A phenylalanine on an exposed loop is the most distinctive feature of this site: a large greasy ring with acidic residues, aromatic rings and a patch of β-strand nearby. It belongs to a DUF1508 domain-containing protein from Marichromatium, and the binder is a 90-residue helical minibinder. All structures and binding outcomes here are computed predictions; nothing has been measured.

Target sequence: MPLEPLHYRMIGQDDYAVEIRIDATGDYRIENGDYTSHAPRRGCLDETQRARLQRLTSALGAPDERPAPTDTSGFIVELSIGEGATQRRYRVWEGALAEDPELEALVRALEVL

Starting binder: LRKARRILRKLMKDNYDPWAEFLILRQIGLYDLKVEIDEELVKAVLDLYLNPTEENEKILEEKIIEKGVSKKKAKKIAKAAREFFKFYRQ

Here is the predicted structure of the unmutated complex.
């Protein structure tokens, strides 16, 4: 049951970011990057969640970058899958997620943990 | 988005929910509004997050129209926001 480590960052303006980290064992933590933060939320993926994330990461296309349009505010998602030389990385403006259904599905699956 | 964040923290007070703030800020960041973000608009978005009903969608639409946005665009924004919040509120 190999799960590639996952690192999600949703990055807003003014140093606002939310991070989700999932290691190969399925242990995860979720951090809000503001300065009034509470302790990180932690958990462990169950078998259903693990299988879903493995399927969604396997369905992704090639690594991609889609910057935000000029003069548009909004969040950018950074997603890293795996480690080292085989790591896949995505950096996509949130408004462009609708154009990549597989990436959007993975992002939404991470956001409901 | 700093002003919207400050307003949200004021409105939530003792019920501050960082995840709700995150989702709301993402929605506001997608709006193409050329006017100042104020408390009435942020409250309408927060109310829709908390209760994603057709009534609250209409209220958000009306607040967006008050900012000078066309009715067609305001309906699209409010509908998208409600569908987004329904997904995460379950």
């Amino acid at each position: 049951m190999p799960l590639e480590p996952l690192h999600y960052r949703m990055i807003g303006q003014d140093d606002y970011a939310v991070e989700i980290r999932i290691d190969a064992t399925g242990d995860y933590r979720i951090e809000n990057g503001d300065y009034t933060s509470h302790a990180p939320r932690r958990g462990c993926l169950d078998e259903t969640q693990r299988a879903r994330l493995q399927r969604l990461t396997s369905a992704l296309g090639a690594p991609d970058e889609r910057p935000a349009p000029t003069d548009t505010s909004g969040f950018i998602v950074e997603l890293s899958i795996g480690e080292g030389a085989t790591q896949r990385r995505y950096r996509v403006w949130e408004g462009a997620l609708a154009e990549d259904p597989e990436l959007e599905a993975l992002v939404r699956a991470l956001e409901v943990l | 988005l700093r002003k919207a964040r400050r307003i949200l923290r004021k409105l939530m007070k003792d019920n501050y929910d960082p995840w709700a703030e995150f989702l709301i800020l993402r929605q506001i960041g997608l709006y193409d509004l050329k006017v100042e973000i104020d408390e009435e608009l942020v409250k309408a978005v927060l109310d829709l997050y908390l209760n994603p009903t057709e009534e609250n969608e209409k209220i958000l639409e009306e607040k967006i129209i008050e900012k000078g946005v066309s009715k067609k665009k305001a309906k699209k924004i409010a509908k998208a926001a409600r569908e987004f919040f329904k997904f995460y509120r379950q």

The ring is the target's Phe75. Around it lie Met10 and Val18 on strands, Trp93 at a strand's end, and the acidic Glu94 and Glu111 on helices. The binder's helix 2 covers most of this surface, helped by its N-terminus and last helix. Each variant below is compared with the reference, the best design so far.

## Trial 1: glycine 29 to serine

Tell me what glycine 29 to serine, on the binder's helix 2, does to affinity for the target.

Result: Raises it, by prediction. Gly29 only grazes the target's Ser73 and Gly74, while Ser29 packs against Phe75. Binder Leu1 also gains contact with the target's Tyr16. The likely reason is simple: serine has a side chain to offer and glycine has none. The mutation joins the reference.

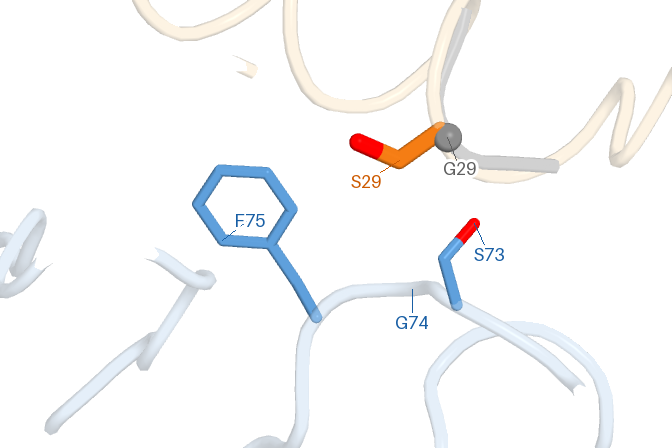
Glycine 29 to serine, with the old side chain in gray, the new one in orange and the target's Ser73, Gly74 and Phe75 in blue. These views use one predicted model apiece and draw its polar contacts as dashes; the text goes by what most predictions agree on, which may be fewer bonds.

## Trial 2: aspartate 32 to leucine

I'm planning to introduce aspartate 32 to leucine, in the loop after helix 2. What happens to binding?

Result: Binding is predicted to increase. Asp32 sits loosely near the target's Asp71 and Thr72, and Leu32 makes no steady contact at all. Removing a negative charge close to Asp71 probably helps. Elsewhere, Ser29 gains hydrogen bonds to Gln13 and Gly74, while Leu25 loses its packing on Phe75. This variant becomes the reference.

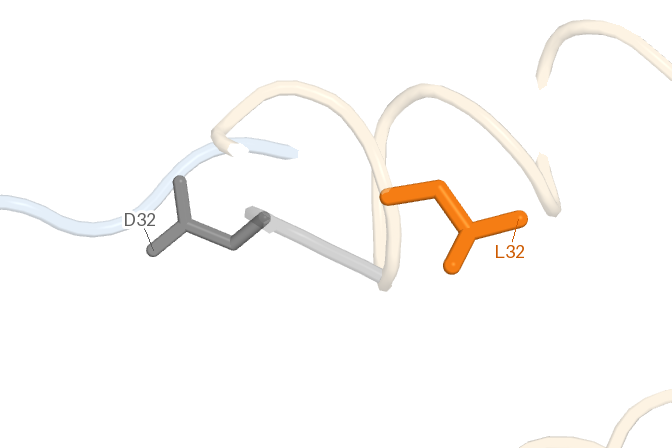
Aspartate 32 to leucine, with the old binder laid onto the new pose and no target residue close enough to be drawn.

## Trial 3: leucine 25 to phenylalanine

Would the leucine 25 to phenylalanine variant, on helix 2, hurt the binder's grip on the target?

Result: No, binding should hold about steady. Leu25 packs on the target's Tyr16; Phe25 does too, and adds Phe75. In exchange, Arg2 and Arg9 lose salt bridges to Asp14 and Asp34. New greasy contact and lost charge pairing may roughly cancel. The reference keeps Leu25.

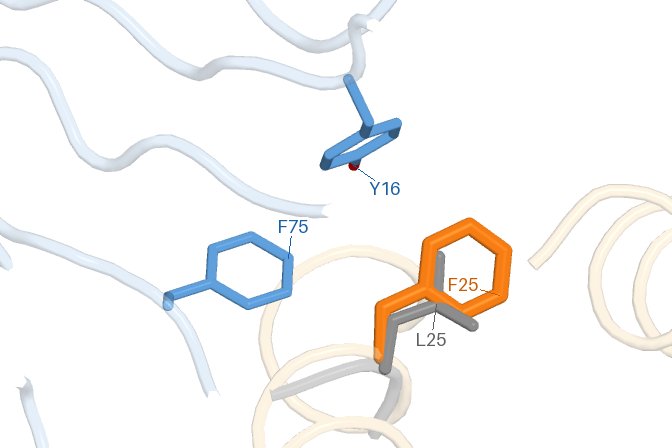
Leucine 25 to phenylalanine, beside the target's Tyr16 and Phe75.

## Trial 4: phenylalanine 22 to histidine

Can you tell me, please, whether binding to the target gets worse or better with the phenylalanine 22 to histidine variant, in the middle of the helix 2 contact?

Result: Much worse, most likely. Phe22 packs on Met10, Val18 and Phe75, and His22 still touches all three, so the contact list alone doesn't explain the drop. Histidine is more polar, which probably suits these hydrophobic neighbors poorly. The reference keeps Phe22.

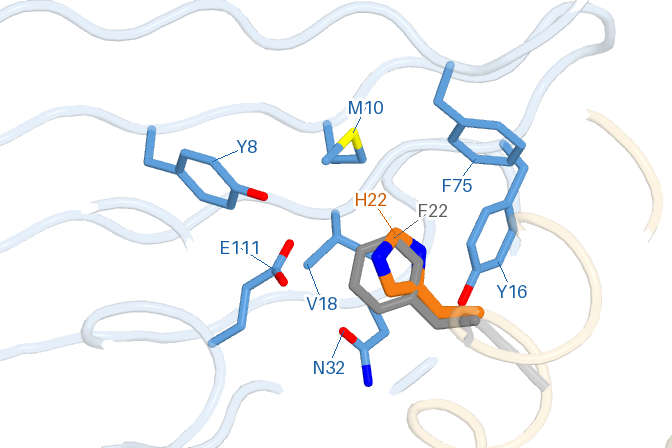
Phenylalanine 22 to histidine, among target residues including Met10, Val18 and Phe75.

## Trial 5: arginine 5 to lysine with phenylalanine 22 to methionine

Claim: the variant with arginine 5 to lysine, on helix 1, and phenylalanine 22 to methionine is a better binder than the reference. Agree or disagree?

Result: Disagree; it is predicted to bind worse. Lys5 keeps Arg5's packing on Tyr16 and salt bridge to Asp34. Met22 keeps Met10 and Val18 but loses Phe75, perhaps because it has no aromatic ring to offer. The mutations came together, so the blame can't be assigned firmly. Neither is kept.

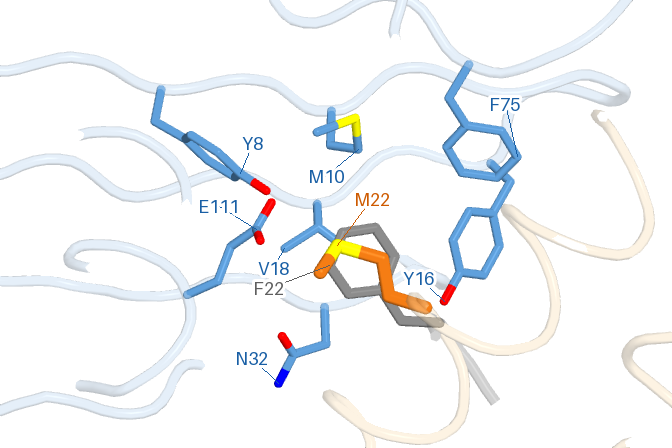
Phenylalanine 22 to methionine, among target residues including Met10, Val18 and Phe75.

## Trial 6: arginine 26 to lysine with leucine 33 to proline

Tell me what arginine 26 to lysine, on helix 2, and leucine 33 to proline, in the loop after it, do to affinity for the target.

Result: They lower it sharply, by prediction, and the variant has no reliably modelled interface. In the reference, Arg26 packs on Met10, Phe75 and Glu94 and forms salt bridges with Glu94 and Glu111; Leu33 packs on Gln13 and Ser73. Lysine keeps the positive charge, so if position 26 is at fault, charge alone may not be enough. The pair is dropped.

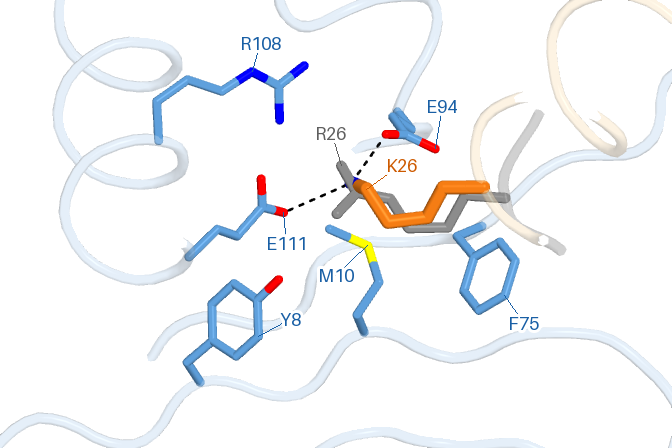
Arginine 26 to lysine, near target residues including Phe75, Glu94 and Glu111.

## Trial 7: arginine 26 to glutamine

I'm planning to introduce arginine 26 to glutamine. What happens to binding?

Result: Binding is predicted to fall steeply, again without a dependable pose. This mutation stands alone, so the loss belongs to position 26. Glutamine is neutral and cannot form the salt bridges that Arg26 makes with Glu94 and Glu111, a probable cause. Arg26 stays in the reference.

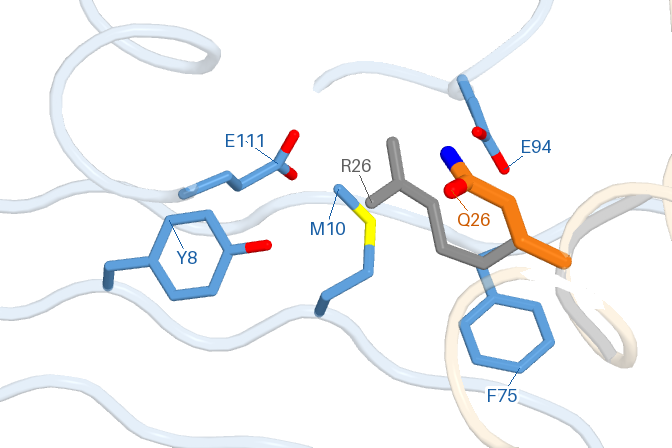
Arginine 26 to glutamine, with the variant laid onto the earlier design's pose near the target's Met10, Phe75, Glu94 and Glu111.

## Trial 8: phenylalanine 22 to isoleucine with leucine 30 to alanine

Would the variant with phenylalanine 22 to isoleucine and leucine 30 to alanine, both on helix 2, hurt the binder's grip on the target?

Result: Yes, it is expected to weaken binding greatly, and the model settles on no clear interface. Phe22 covers Met10, Val18 and Phe75, while Leu30 packs on Gly74 and Trp93. Both replacements are smaller, so lost hydrophobic surface is a fair guess, but their shares can't be separated. Both originals stay.

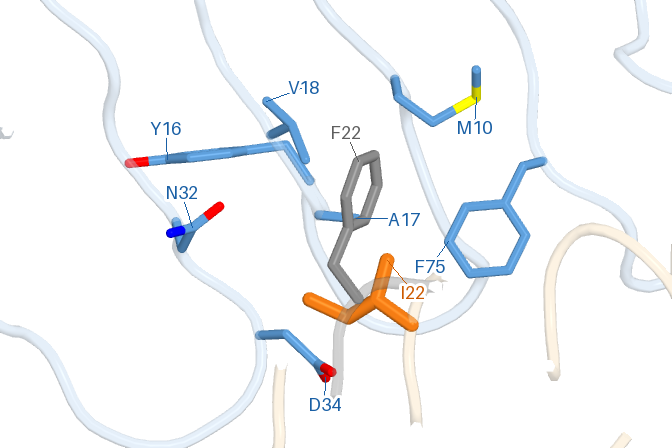
Phenylalanine 22 to isoleucine, near target residues including Met10, Val18 and Phe75.

## Trial 9: tyrosine 16 to tryptophan with glutamate 21 to methionine

Can you tell me, please, whether binding to the target gets worse or better with the variant carrying tyrosine 16 to tryptophan, in the loop before helix 2, and glutamate 21 to methionine, on that helix?

Result: Far worse, most likely, with no trustworthy pose. The binder's Tyr16 packs on the target's His38, and Glu21 lies only lightly against the target's own Tyr16. Such modest contacts don't explain so large a drop, and the two mutations can't be told apart. The reference is unchanged.

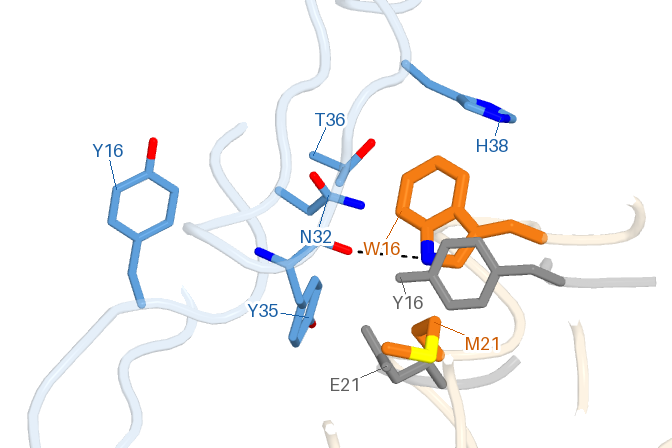
Tyrosine 16 to tryptophan and glutamate 21 to methionine, near target residues including Tyr16, Asn32 and His38.

## Trial 10: proline 52 to valine with tyrosine 88 to phenylalanine

Claim: the variant with proline 52 to valine, in a loop, and tyrosine 88 to phenylalanine, on the last helix, is a better binder than the reference. Agree or disagree?

Result: Agree, it is predicted to bind better. Residue 52 touches nothing on the target before or after. Tyr88 gives up a hydrogen bond to Glu111, yet Phe88 still packs on Glu111 and Val112. Losing a polar group beside Val112 may help, though the gain can't be credited to either mutation alone. Both enter the reference.

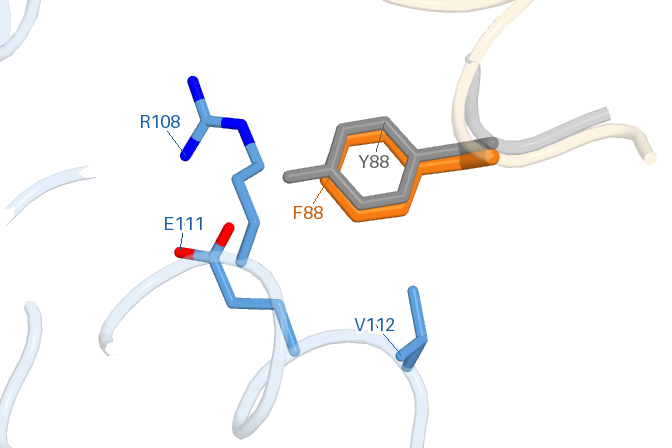
Tyrosine 88 to phenylalanine, beside the target's Arg108, Glu111 and Val112.

## Trial 11: leucine 30 to alanine

Tell me what leucine 30 to alanine, now on its own, does to affinity for the target.

Result: Lowers it, by prediction. Leu30 packs on Gly74 and Trp93; Ala30 only skims Ser73 and Gly74, and the tryptophan contact is gone. The shorter side chain probably leaves Trp93 poorly covered. Leu30 stays.

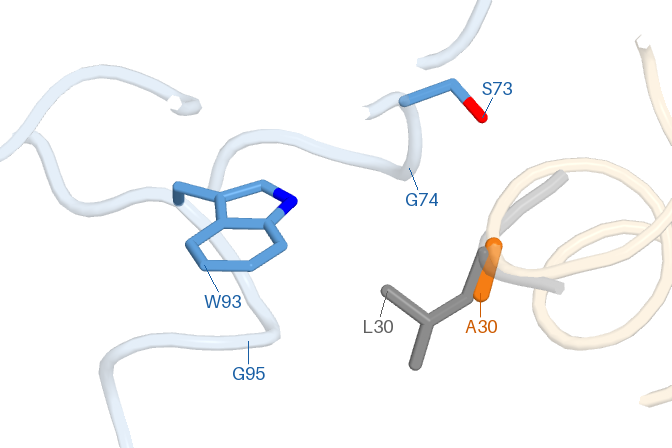
Leucine 30 to alanine, near the target's Ser73, Gly74, Trp93 and Gly95.

## Trial 12: glutamate 21 to aspartate with arginine 26 to leucine

I'm planning to introduce glutamate 21 to aspartate and arginine 26 to leucine. What happens to binding?

Result: Binding is predicted to drop heavily, with no convincing pose. Leucine is greasy but uncharged, so it can't replace Arg26's salt bridges to Glu94 and Glu111. That fits the glutamine result, although a contribution from Asp21 can't be excluded. Neither mutation is kept.

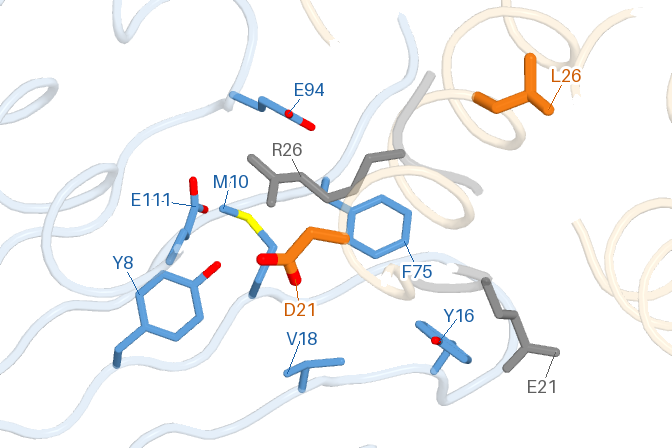
Arginine 26 to leucine and glutamate 21 to aspartate, with the variant laid onto the earlier design's pose near target residues including Phe75, Glu94 and Glu111.

## Trial 13: arginine 5 to proline with leucine 33 to proline

Would the variant with arginine 5 to proline, on helix 1, and leucine 33 to proline, in the loop after helix 2, hurt the binder's grip on the target?

Result: No, it is predicted to improve it. The contacts don't explain why. Pro5 loses Arg5's packing on Tyr16 and salt bridge to Asp34, and Pro33 only brushes Ser73. Glu21 does gain a hydrogen bond to Tyr16, and Leu25 packs on Phe75 again. The credit can't be divided, and both prolines enter the reference.

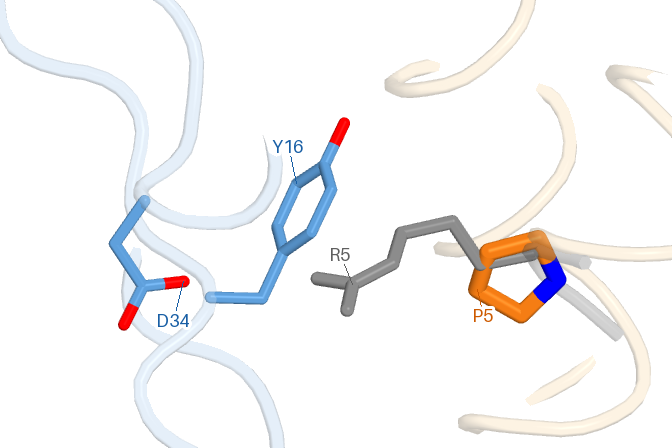
Arginine 5 to proline, near the target's Tyr16 and Asp34.

## Trial 14: leucine 25 to valine with leucine 30 to threonine

Can you tell me, please, whether binding to the target gets worse or better with the leucine 25 to valine and leucine 30 to threonine variant?

Result: Much worse, most likely, and the pose is unreliable. Leu25 packs on Tyr16 and Phe75, and Leu30 on Trp93. Both replacements are smaller, and threonine is also more polar, so weaker hydrophobic cover is the probable cause. The two effects remain entangled, and both leucines stay.

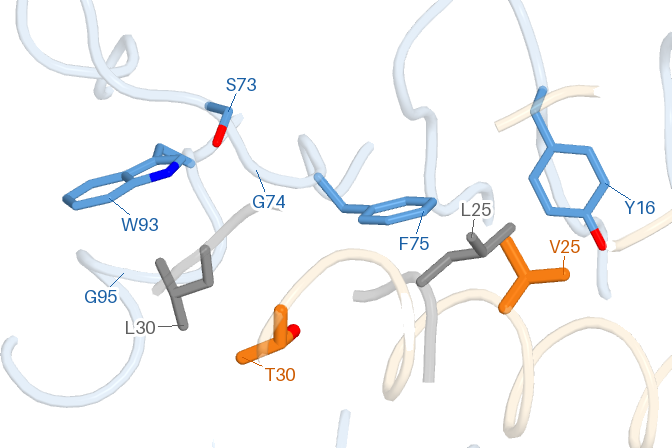
Leucine 25 to valine and leucine 30 to threonine, near target residues including Tyr16, Phe75 and Trp93.

## Trial 15: phenylalanine 22 to tyrosine

Claim: the phenylalanine 22 to tyrosine variant is a better binder than the reference. Agree or disagree?

Result: Disagree; it is predicted to bind far worse. Yet Tyr22 keeps Met10, Val18 and Phe75, adds packing on Tyr16, and gains hydrogen bonds to Tyr8 and Glu111. The contact list therefore points the wrong way. A likely cost is placing a polar hydroxyl in a mostly hydrophobic spot. Phe22 stays.

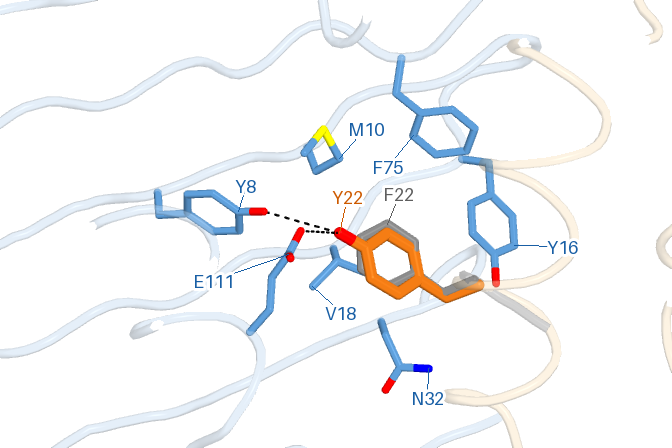
Phenylalanine 22 to tyrosine, among target residues including Tyr8, Met10, Phe75 and Glu111.

## Trial 16: leucine 25 to glutamine with phenylalanine 87 to leucine

Tell me what leucine 25 to glutamine, on helix 2, and phenylalanine 87 to leucine, on the last helix, do to affinity for the target.

Result: They lower it, by prediction. Gln25 keeps Phe75 but loses Tyr16, and Leu87 merely skims Arg108 and Val112, where Phe87 packs firmly. A polar side chain at 25 and a smaller one at 87 both plausibly cost hydrophobic contact, in unknown proportion. The reference stands.

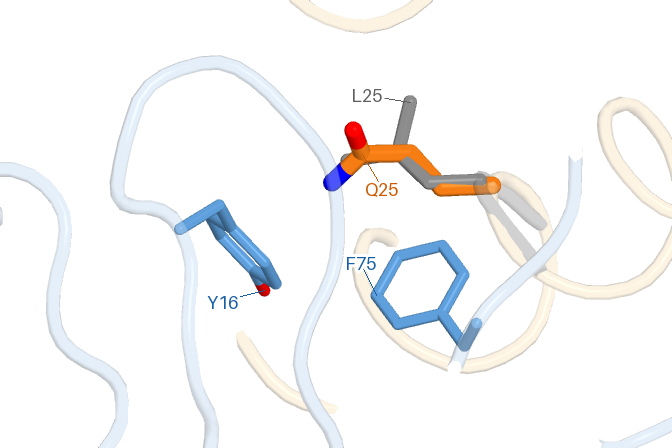
Leucine 25 to glutamine, beside the target's Tyr16 and Phe75.

## The final design

The best design is the variant from trial 13. It carries arginine 5 to proline, glycine 29 to serine, aspartate 32 to leucine, leucine 33 to proline, proline 52 to valine and tyrosine 88 to phenylalanine. It is predicted to bind far better than the start, through a confidently modelled interface.

Final binder: LRKAPRILRKLMKDNYDPWAEFLILRQISLYLPKVEIDEELVKAVLDLYLNVTEENEKILEEKIIEKGVSKKKAKKIAKAAREFFKFFRQ

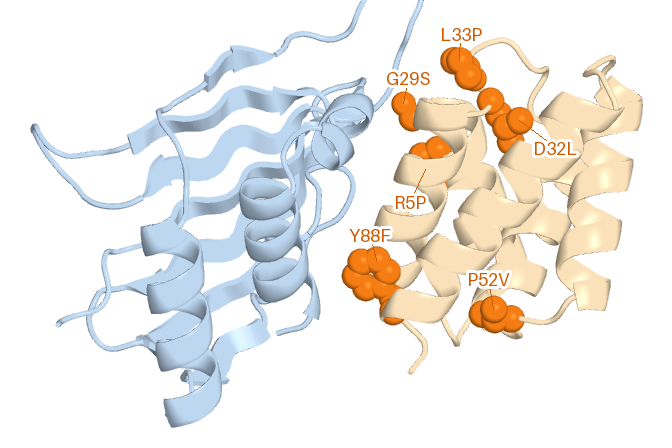
The whole final complex, with the target in pale blue, the binder in pale orange and the side chains that differ from the start as orange spheres.

## What this target wants from a binder

The predictions favor a helix that lays hydrophobic side chains over Phe75 and its neighbors, with one arginine reaching the acidic edge.

Position 22 wants phenylalanine. Histidine and tyrosine, each tested alone, are predicted to be far worse despite keeping its contacts, so contact counts mislead here. Methionine and isoleucine also fare badly, though each came with a partner.

Position 26 wants arginine, between Glu94 and Glu111. Glutamine fails alone; lysine and leucine fail in pairs.

Position 30 wants leucine against Trp93: alanine alone is worse, and threonine fails in a pair. Position 25 wants a sizeable hydrophobic side chain. Phenylalanine roughly matches leucine, while valine and glutamine appear only in losing pairs.

Position 29 favors serine over glycine; in the final model it hydrogen-bonds to Ser73 and Gly74 and packs on Phe75. On the last helix, phenylalanines at 87 and 88 pack around Val112, but neither was tested alone.

Avoid a negative charge at position 32, near Asp71. Be wary of changing the binder's Tyr16 and Glu21 together. Finally, don't assume that every contact must be kept: the prolines at 5 and 33 give some up in a variant that is still predicted to improve.